A binder for this bacterial PF14277 domain protein faces a mixed surface, where aromatic rings lie among acidic and other polar side chains. Covering the rings displaces water, but any polar group buried along with them needs a new partner.

Target sequence: MTSESLKLYKLIILYFLSKTNQDITNAILSDFILEHGYTDYFSIQETLVALTEDNMIKAHQTHTTSYYTITDKGHETLNYFVSQLPSDTIQEIEAYLAKNRIQIVDDTSIRSDYTKISSTEYLARCTVVERGSTIVEVAINVPSEEDAIDACKRFKEKSEEIYSFLFRTMATD

The starting design was an 83-residue helical minibinder: RRYEELARSVIDLILRRNREGFLRHLRSYVRNHGSEEIRRAAAAVEADFSRASLERIFEALYRKFGDPEAFFVNMYRAFARRR

Computed backbone of the complex, before any changes:
Amino acid sequence: MTSESLKLYKLIILYFLSKTNQDITNAILSDFILEHGYTDYFSIQETLVALTEDNMIKAHQTHTTSYYTITDKGHETLNYFVSQLPSDTIQEIEAYLAKNRIQIVDDTSIRSDYTKISSTEYLARCTVVERGSTIVEVAINVPSEEDAIDACKRFKEKSEEIYSFLFRTMATD
Amino acid sequence: RRYEELARSVIDLILRRNREGFLRHLRSYVRNHGSEEIRRAAAAVEADFSRASLERIFEALYRKFGDPEAFFVNMYRAFARRR
């Protein structure tokens, strides 16, 4: 990979991340870059590692995905070089963000609630929705309102661990 | 043991559904950025598209990219949605 190409891919990722104050998943970045044919999957991953090692982005890994945010150093680097991004590329990034800003606001949503069934029976229902799709939904029957409240709270705290366990158990060999 | 099952699933996905897409991405990466180890492993994949050769190239790749679990989870998501 030429240094000019690597610089371009870094700027695309930095620009993308600079336009949101929320964590962005590896899948979202990969989908954008692959849809537009800027580079291949492995070069995207290498660029993310390079940005992380240079402290231009921070990576947060869960059992189910990688998340990224831009750092102050990343913003500074972007500001120095942003004029090197072609206007067509900026338009593609902004269009994708505008389309997915509505979807991204819905994309990682943790919802938990409970309903009373009887004096000794409550149903806690917990859902993770990503990009408008339900990734996991769990419902458990518990004997008290306090147990239901605790289940909802713990699901919000541990949702990624719970999804990872279910994914490994149910969706892989 | 956990990432070993993910690795198996990614390899199975590629063997069953994503051979052409995977090879396209691998060739592009190797042409522009491959180390000698990666180039040799990729040549082995070209010569024999199999579980064994995929295991070797993935071993070389995830060491470069750090966490094996993240590598395989991210790859599964990317390639499960593509052909």

Every structure and every shift in binding described here came from computation, not from measurement. Each step altered the running best, and changes are always written as binder residues.

## Step 1: F22->Y

With F22->Y in helix 1, predicted binding was much weaker. The phenylalanine had rested against target F42, whereas the tyrosine variant could not be placed reliably on the target. Tyrosine adds only a hydroxyl, which suggests that a polar group was poorly tolerated in this greasy contact. The starting design remained the running best.

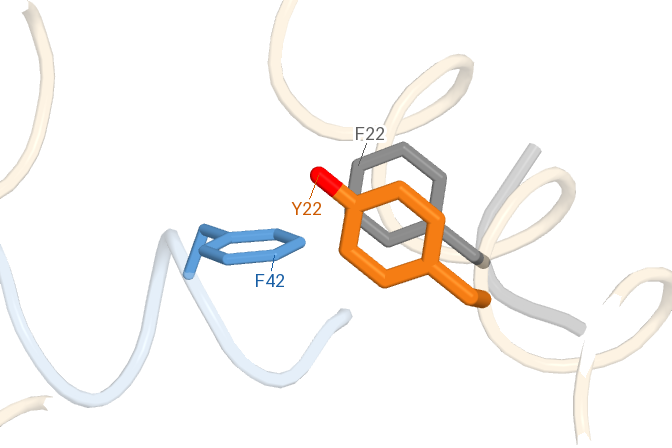
The change F22->Y beside target F42, with the old side chain in gray, the new one in orange and the target in blue. Dashes in these pictures mark polar contacts in a single prediction; some don't hold up in repeat predictions, and the text doesn't count them.

## Step 2: F65->N and M75->E

Predicted affinity fell sharply when F65->N in helix 3 was combined with M75->E in helix 4. Binder F65 had covered target F42, Q45, E46 and V49, while binder M75 lay against target Y41 and F42. No dependable complex emerged, and the pair was dropped. Putting an amide and a charge against those rings was probably costly, though either change could have been responsible.

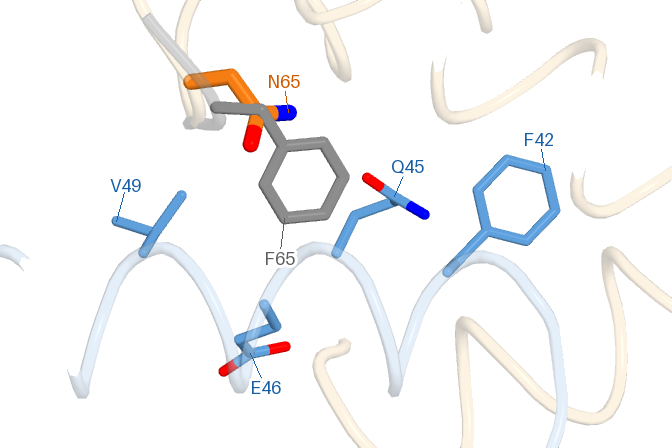
F65->N overlaid on the earlier pose, with target F42, Q45, E46 and V49.

## Step 3: S9->R and R77->E

S9->R in helix 1 and R77->E in helix 4 together strengthened predicted binding. Binder S9 had touched target T172, while the new arginine formed salt bridges with target E146 and D150. Binder position 77 gave up a salt bridge to target E130 and a hydrogen bond to the target T64 backbone, instead meeting target A27 and hydrogen bonding to target T65. Binder K64 also lost its packing against target E46.

Matching arginine to an acidic patch is a plausible source of the gain, but neither change was tried alone. Both were carried forward.

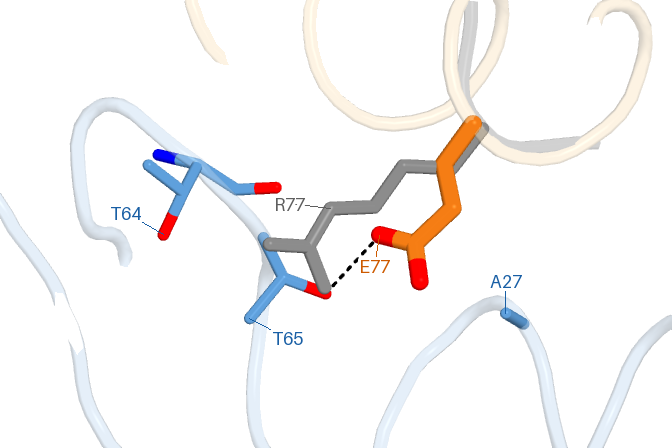
R77->E near target A27, T64 and T65, with the old binder superimposed on the new pose.

## Step 4: H25->V and A70->L

Pairing H25->V in helix 1 with A70->L in helix 4 made predicted binding far weaker. Binder H25 had reached target L34, D40, Y41 and F42 and hydrogen bonded to the Y41 backbone, and binder A70 had sat against target Q61. The variant had no convincing binding mode and was set aside. Valine lacks histidine's reach and side-chain hydrogen bonding, while leucine may have crowded a space suited to alanine.

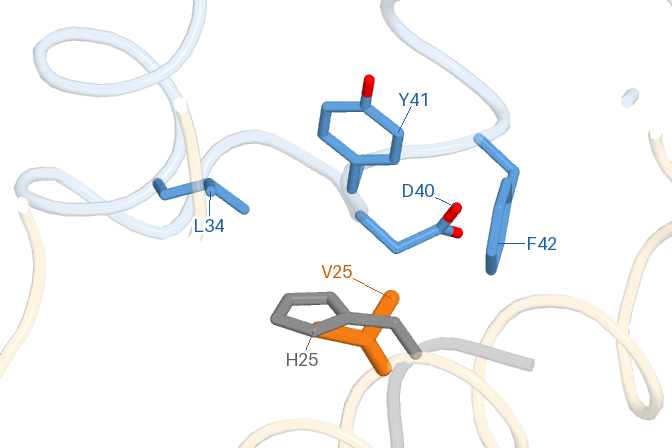
H25->V with target L34, D40, Y41 and F42.

## Step 5: N32->R

N32->R, at the end of helix 1, brought a large fall in predicted affinity and was not kept. The asparagine had shared a backbone-to-backbone hydrogen bond with target M1, and with arginine the binder's placement became uncertain. Arginine has the same backbone groups, so that contact does not explain the loss.

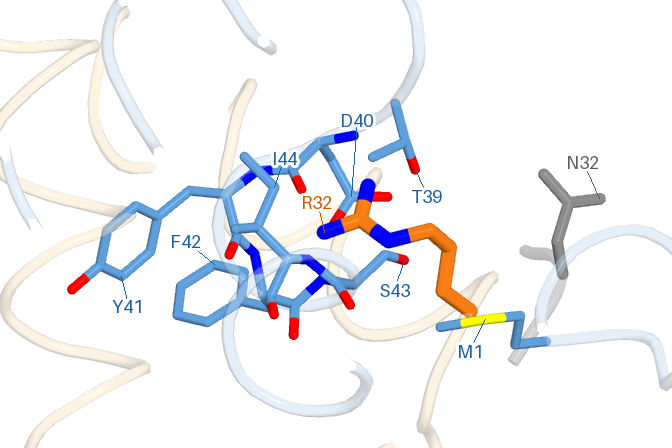
N32->R overlaid on the earlier pose, near target M1 and the stretch from T39 to I44.

## Step 6: Y3->F and L61->R

After Y3->F in helix 1 and L61->R in helix 3, predicted binding was much weaker. Binder Y3 had made no lasting contact with the target, but binder L61 had leaned on target F42. A charge beside that ring seems the likelier problem, although the changes were not separated and gave no trustworthy complex to inspect. Both were discarded.

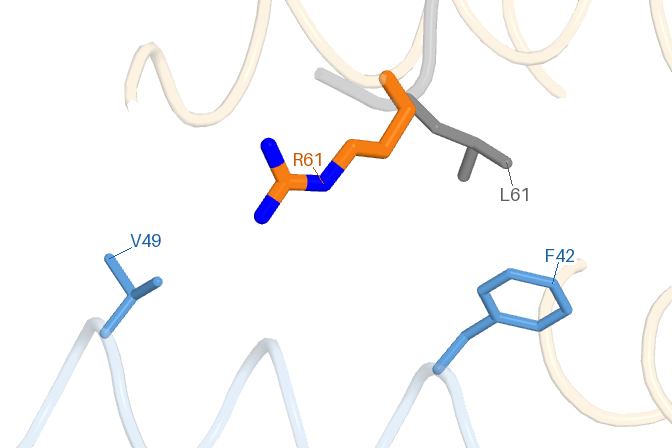
L61->R superimposed on the earlier pose, with target F42 and V49.

## Step 7: E5->L

E5->L in helix 1 left predicted affinity about the same. The glutamate had lain against target E145, E146 and I149, close to the like charge of E146. Leucine removed that repulsion and still touched both target glutamates, but no longer target I149. Binder H33 also lost its hydrogen bond to target M1, and binder E77 its contacts with target A27 and T65. Gains and losses may have cancelled, and the running best kept E5.

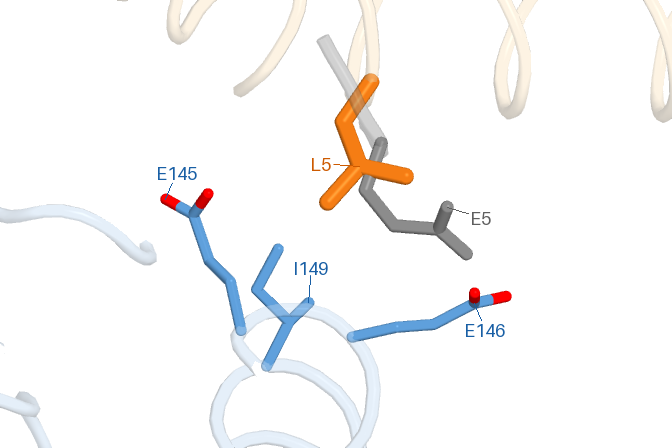
E5->L beside target E145, E146 and I149.

## Step 8: F22->H and Y29->F

The helix 1 changes F22->H and Y29->F lowered predicted affinity greatly. Both original rings had contacted target F42, and binder Y29 had also touched target S43 and hydrogen bonded to target E46. The variant found no reliable pose and was dropped. A more polar residue at position 22 would fit the result of step 1, but losing the tyrosine hydroxyl could also have mattered.

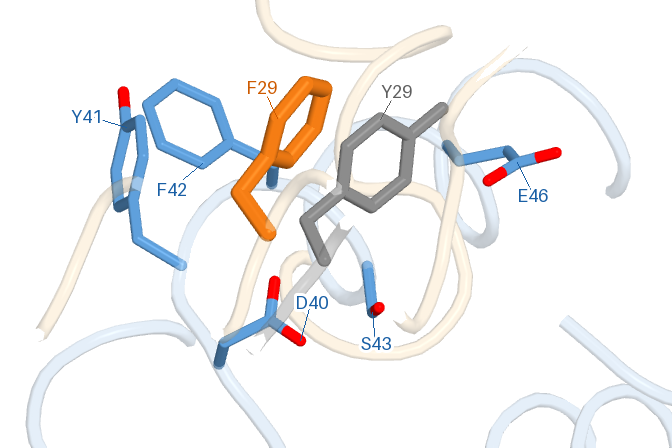
Y29->F overlaid on the earlier pose, with target D40, Y41, F42, S43 and E46.

## Step 9: F71->V

Predicted binding became far weaker with F71->V in helix 4, so F71 stayed. Old and new side chains alike only grazed target Y41. Elsewhere, binder E77 lost its hydrogen bond to target T65, while binder R9 and N32 gained packing against target E146 and M1, respectively. These small shifts do not account for so large a loss. The ring may have been supporting the binder's own fold.

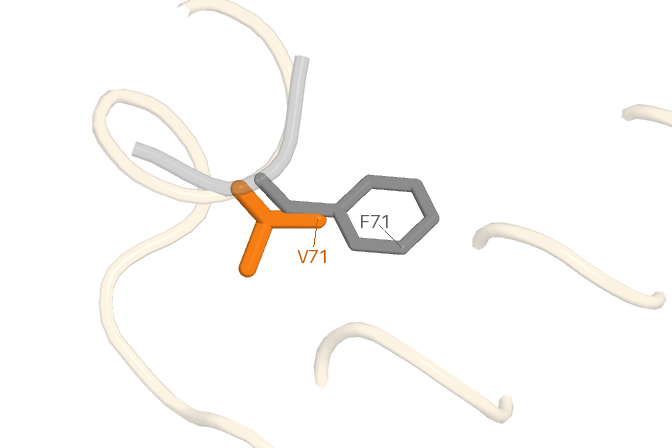
F71->V, with no target residue near enough to be shown.

## Step 10: L6->H and H33->L

L6->H in helix 1, together with H33->L in the following loop, caused a steep fall in predicted affinity. In the running best, L6 had rested on target I149, and H33 had touched target M1 and hydrogen bonded to its backbone. The new complex could not be modelled with confidence, and neither change was kept. Histidine may have spoiled the aliphatic contact at position 6, but its share of the loss is unknown.

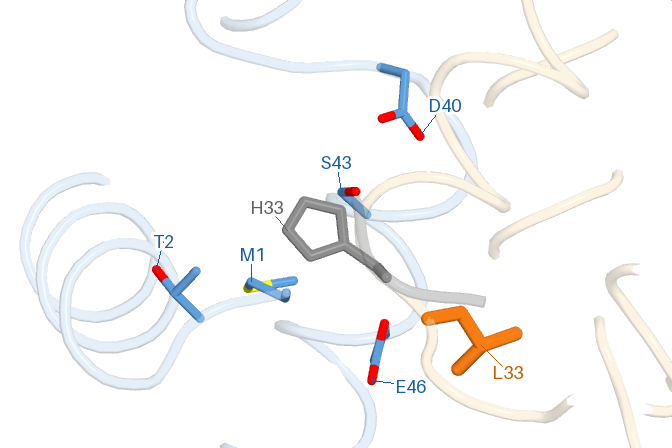
H33->L superimposed on the earlier pose, with target M1, T2, D40, S43 and E46.

## Step 11: H33->S and F65->L

Predicted affinity rose with H33->S in the loop and F65->L in helix 3. Binder S33 only brushed target M1, losing histidine's hydrogen bond. Binder L65 retained the contact with target E46 but not those with target F42 and Q45. Meanwhile, binder F71 came against target F42, and binder R9 gained a hydrogen bond to the target E146 backbone.

The smaller side chains may have let the rest of the interface settle more closely, though neither can be credited alone. This variant became the running best.

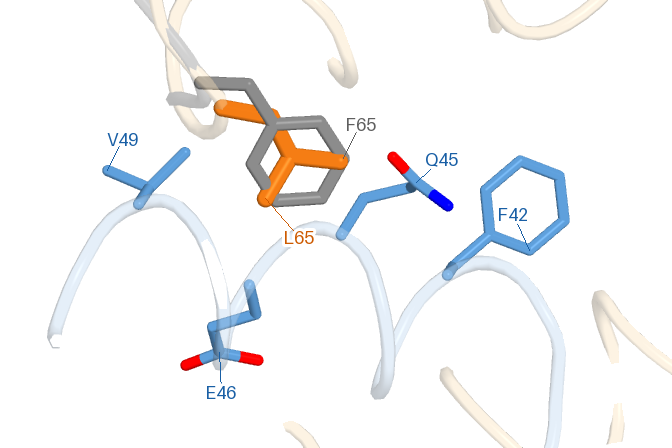
F65->L with target F42, Q45, E46 and V49.

## Step 12: V73->A

V73->A in helix 4 made no clear difference to predicted binding. Valine had spanned target loop residues H63, T64 and T65, of which alanine reached only T64. In possible compensation, binder N74 gained a hydrogen bond to the target S66 backbone, and binder E77 recovered its contacts with target A27 and T65. The running best retained V73.

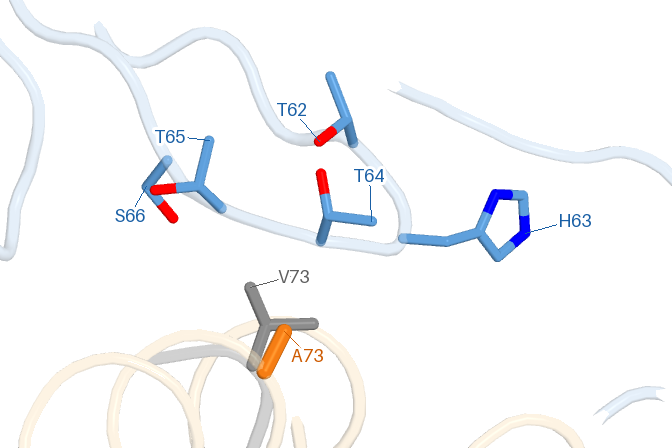
V73->A beside target residues T62 to S66.

## Step 13: F22->I

With F22->I in helix 1, predicted affinity held roughly steady. Isoleucine met target F42 as phenylalanine had, binder L26 joined it there, and binder N32 gained packing against target M1. However, binder E5 and L6 left target I149, and binder R9 lost its hydrogen bond to the target E146 backbone. Alongside the tyrosine and histidine variants, this suggests that position 22 needed a nonpolar side chain more than an aromatic one. The change was not adopted.

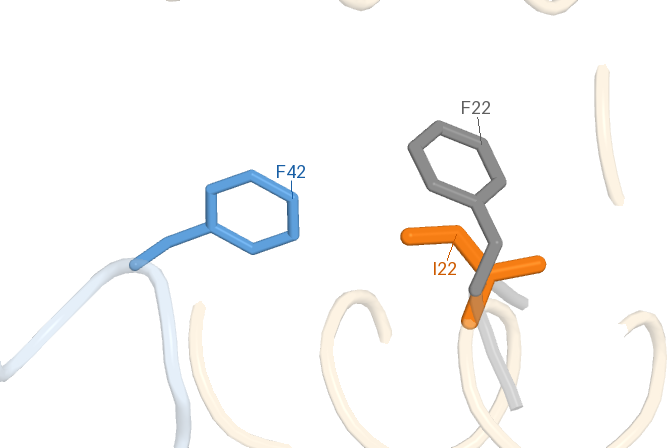
F22->I next to target F42.

## Step 14: L65->F and E69->F

Combining L65->F in helix 3 with E69->F in helix 4 weakened predicted binding severely. Binder L65 had lain against target E46, while binder E69 had only skimmed target H63. No credible pose was found, and the pair was discarded. Earlier designs had accommodated F65, so suspicion falls more on the new ring at position 69, although F65 was never tried alone alongside S33.

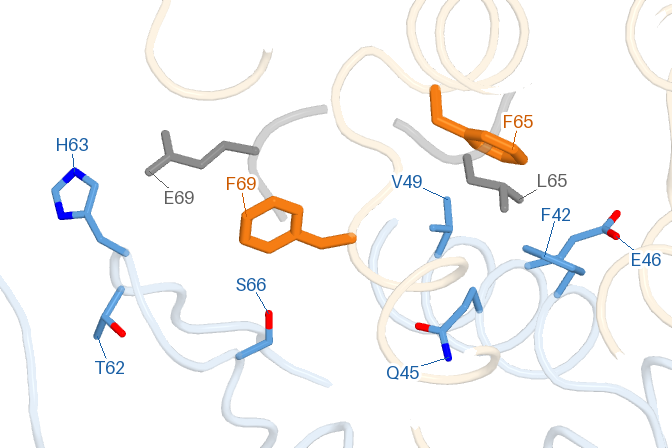
L65->F and E69->F overlaid on the earlier pose, with target F42, Q45, E46, V49, T62, H63 and S66.

## Step 15: N32->Y and L65->K

N32->Y in helix 1 and L65->K in helix 3 sent predicted affinity sharply down. Binder Y32 preserved the backbone hydrogen bond to target M1, but binder K65 made only glancing contact with target E46, where leucine had packed. Despite their opposite charges, no salt bridge formed. Lost nonpolar packing may have hurt, and so may replacing N32, as step 5 suggested. Neither change was carried forward.

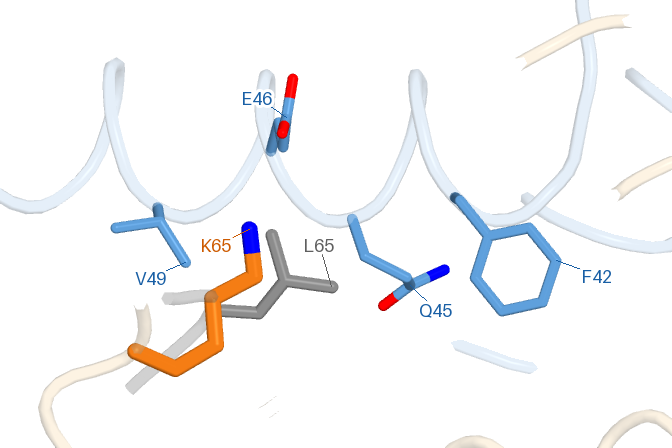
L65->K with target F42, Q45, E46 and V49.

## Step 16: H25->K

Predicted binding was weaker after H25->K in helix 1. Lysine still touched target Y41, but it lost histidine's hydrogen bond to that residue's backbone and the packing against target L34, D40 and F42. Among other shifts, binder F22 and L6 lost contact with target F42 and I149, while binder Y29 reached target D40 and binder E77 and R81 reached target A27. A flexible chain apparently could not replace a ring that both packed and hydrogen bonded, and H25 remained.

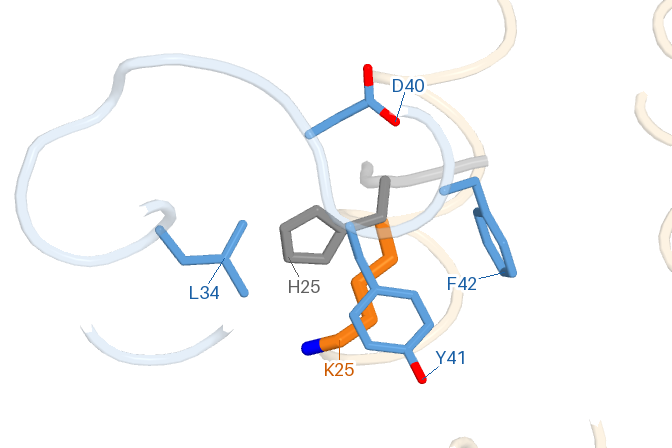
H25->K among target L34, D40, Y41 and F42.

## Step 17: K64->D and N74->M

When K64->D in helix 3 accompanied N74->M in helix 4, predicted affinity fell a long way. Binder K64 had been in marginal contact with target E46. Binder N74 had touched target N26 and hydrogen bonded to target S66 and, through its own backbone, to target Y41. The variant's position on the target was unresolved, and it was dropped. Aspartate may have repelled target E46, and methionine could not reproduce the amide's hydrogen bonding, so either might have contributed.

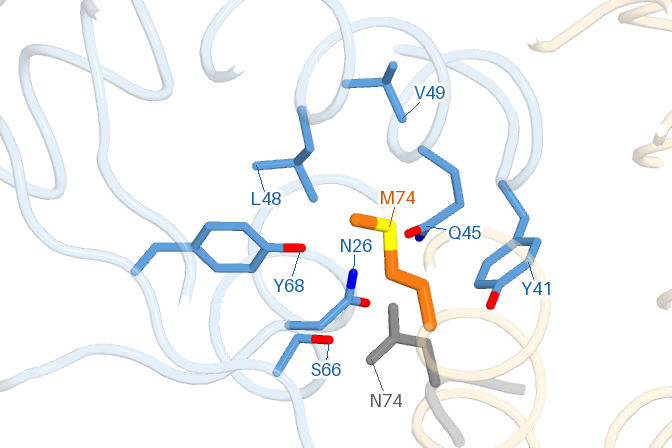
N74->M with nearby target residues including N26, Y41, S66 and Y68.

## Step 18: A78->N

A78->N in helix 4 gave stronger predicted binding and was kept. Alanine had simply rested on target Y41. Asparagine preserved that contact and added a hydrogen bond to target N26. Because this change came alone, the gain belongs to it, and the added bond is the likely reason.

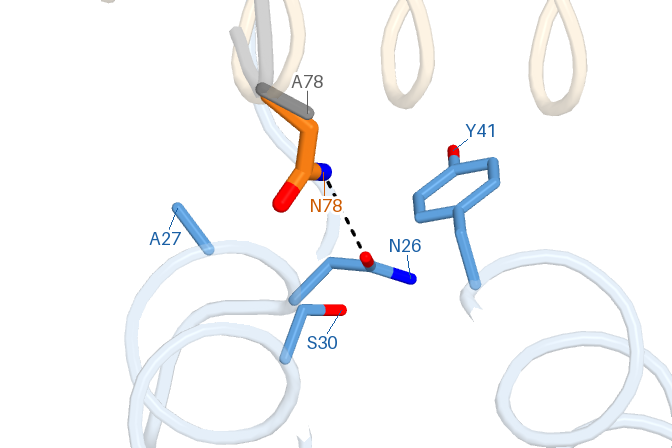
A78->N with target N26, A27, S30 and Y41.

## The resulting design

The best design overall carried S9->R, H33->S, F65->L, R77->E and A78->N. Its predicted binding was much stronger than that of the starting design, and its interface was modelled with confidence.

Final sequence: RRYEELARRVIDLILRRNREGFLRHLRSYVRNSGSEEIRRAAAAVEADFSRASLERIFEALYRKLGDPEAFFVNMYENFARRR

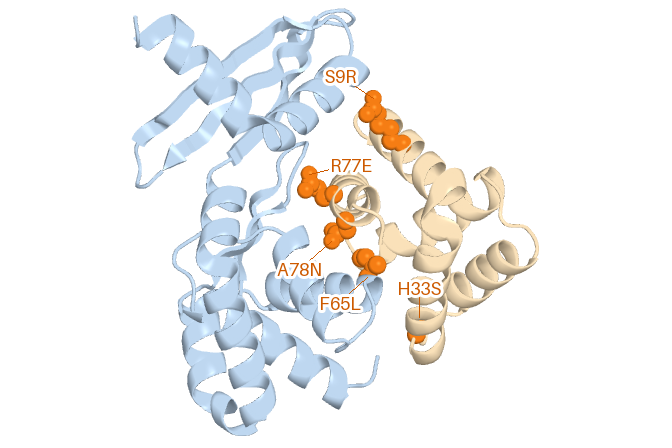
The whole final complex, with the target in pale blue, the binder in pale orange and the side chains that differ from the start as orange spheres.

The predictions favored a largely nonpolar cover over target Y41 and F42, supplied by binder F22, Y29, L61, L65, F71, M75 and F79. Position 22 accepted phenylalanine or isoleucine, position 71 fared far better with phenylalanine than with valine, and leucine at 65 was favored together with serine at 33.

Around that core, they favored side chains that both packed and hydrogen bonded: binder H25 to the target Y41 backbone, Y29 to target E46, N74 to target S66 and N78 to target N26. Farther out, binder R9 and E77 were favored as a pair, ending in salt bridges with target D150 and K156, respectively. Binder positions 5 and 73 each tolerated a substitution without benefit.

The predictions argued against a polar ring at binder position 22 and against replacing H25 or N32. Less directly, since the evidence came from paired changes, they also argued against placing charges at binder positions 61, 65 and 75, next to the target's aromatic rings.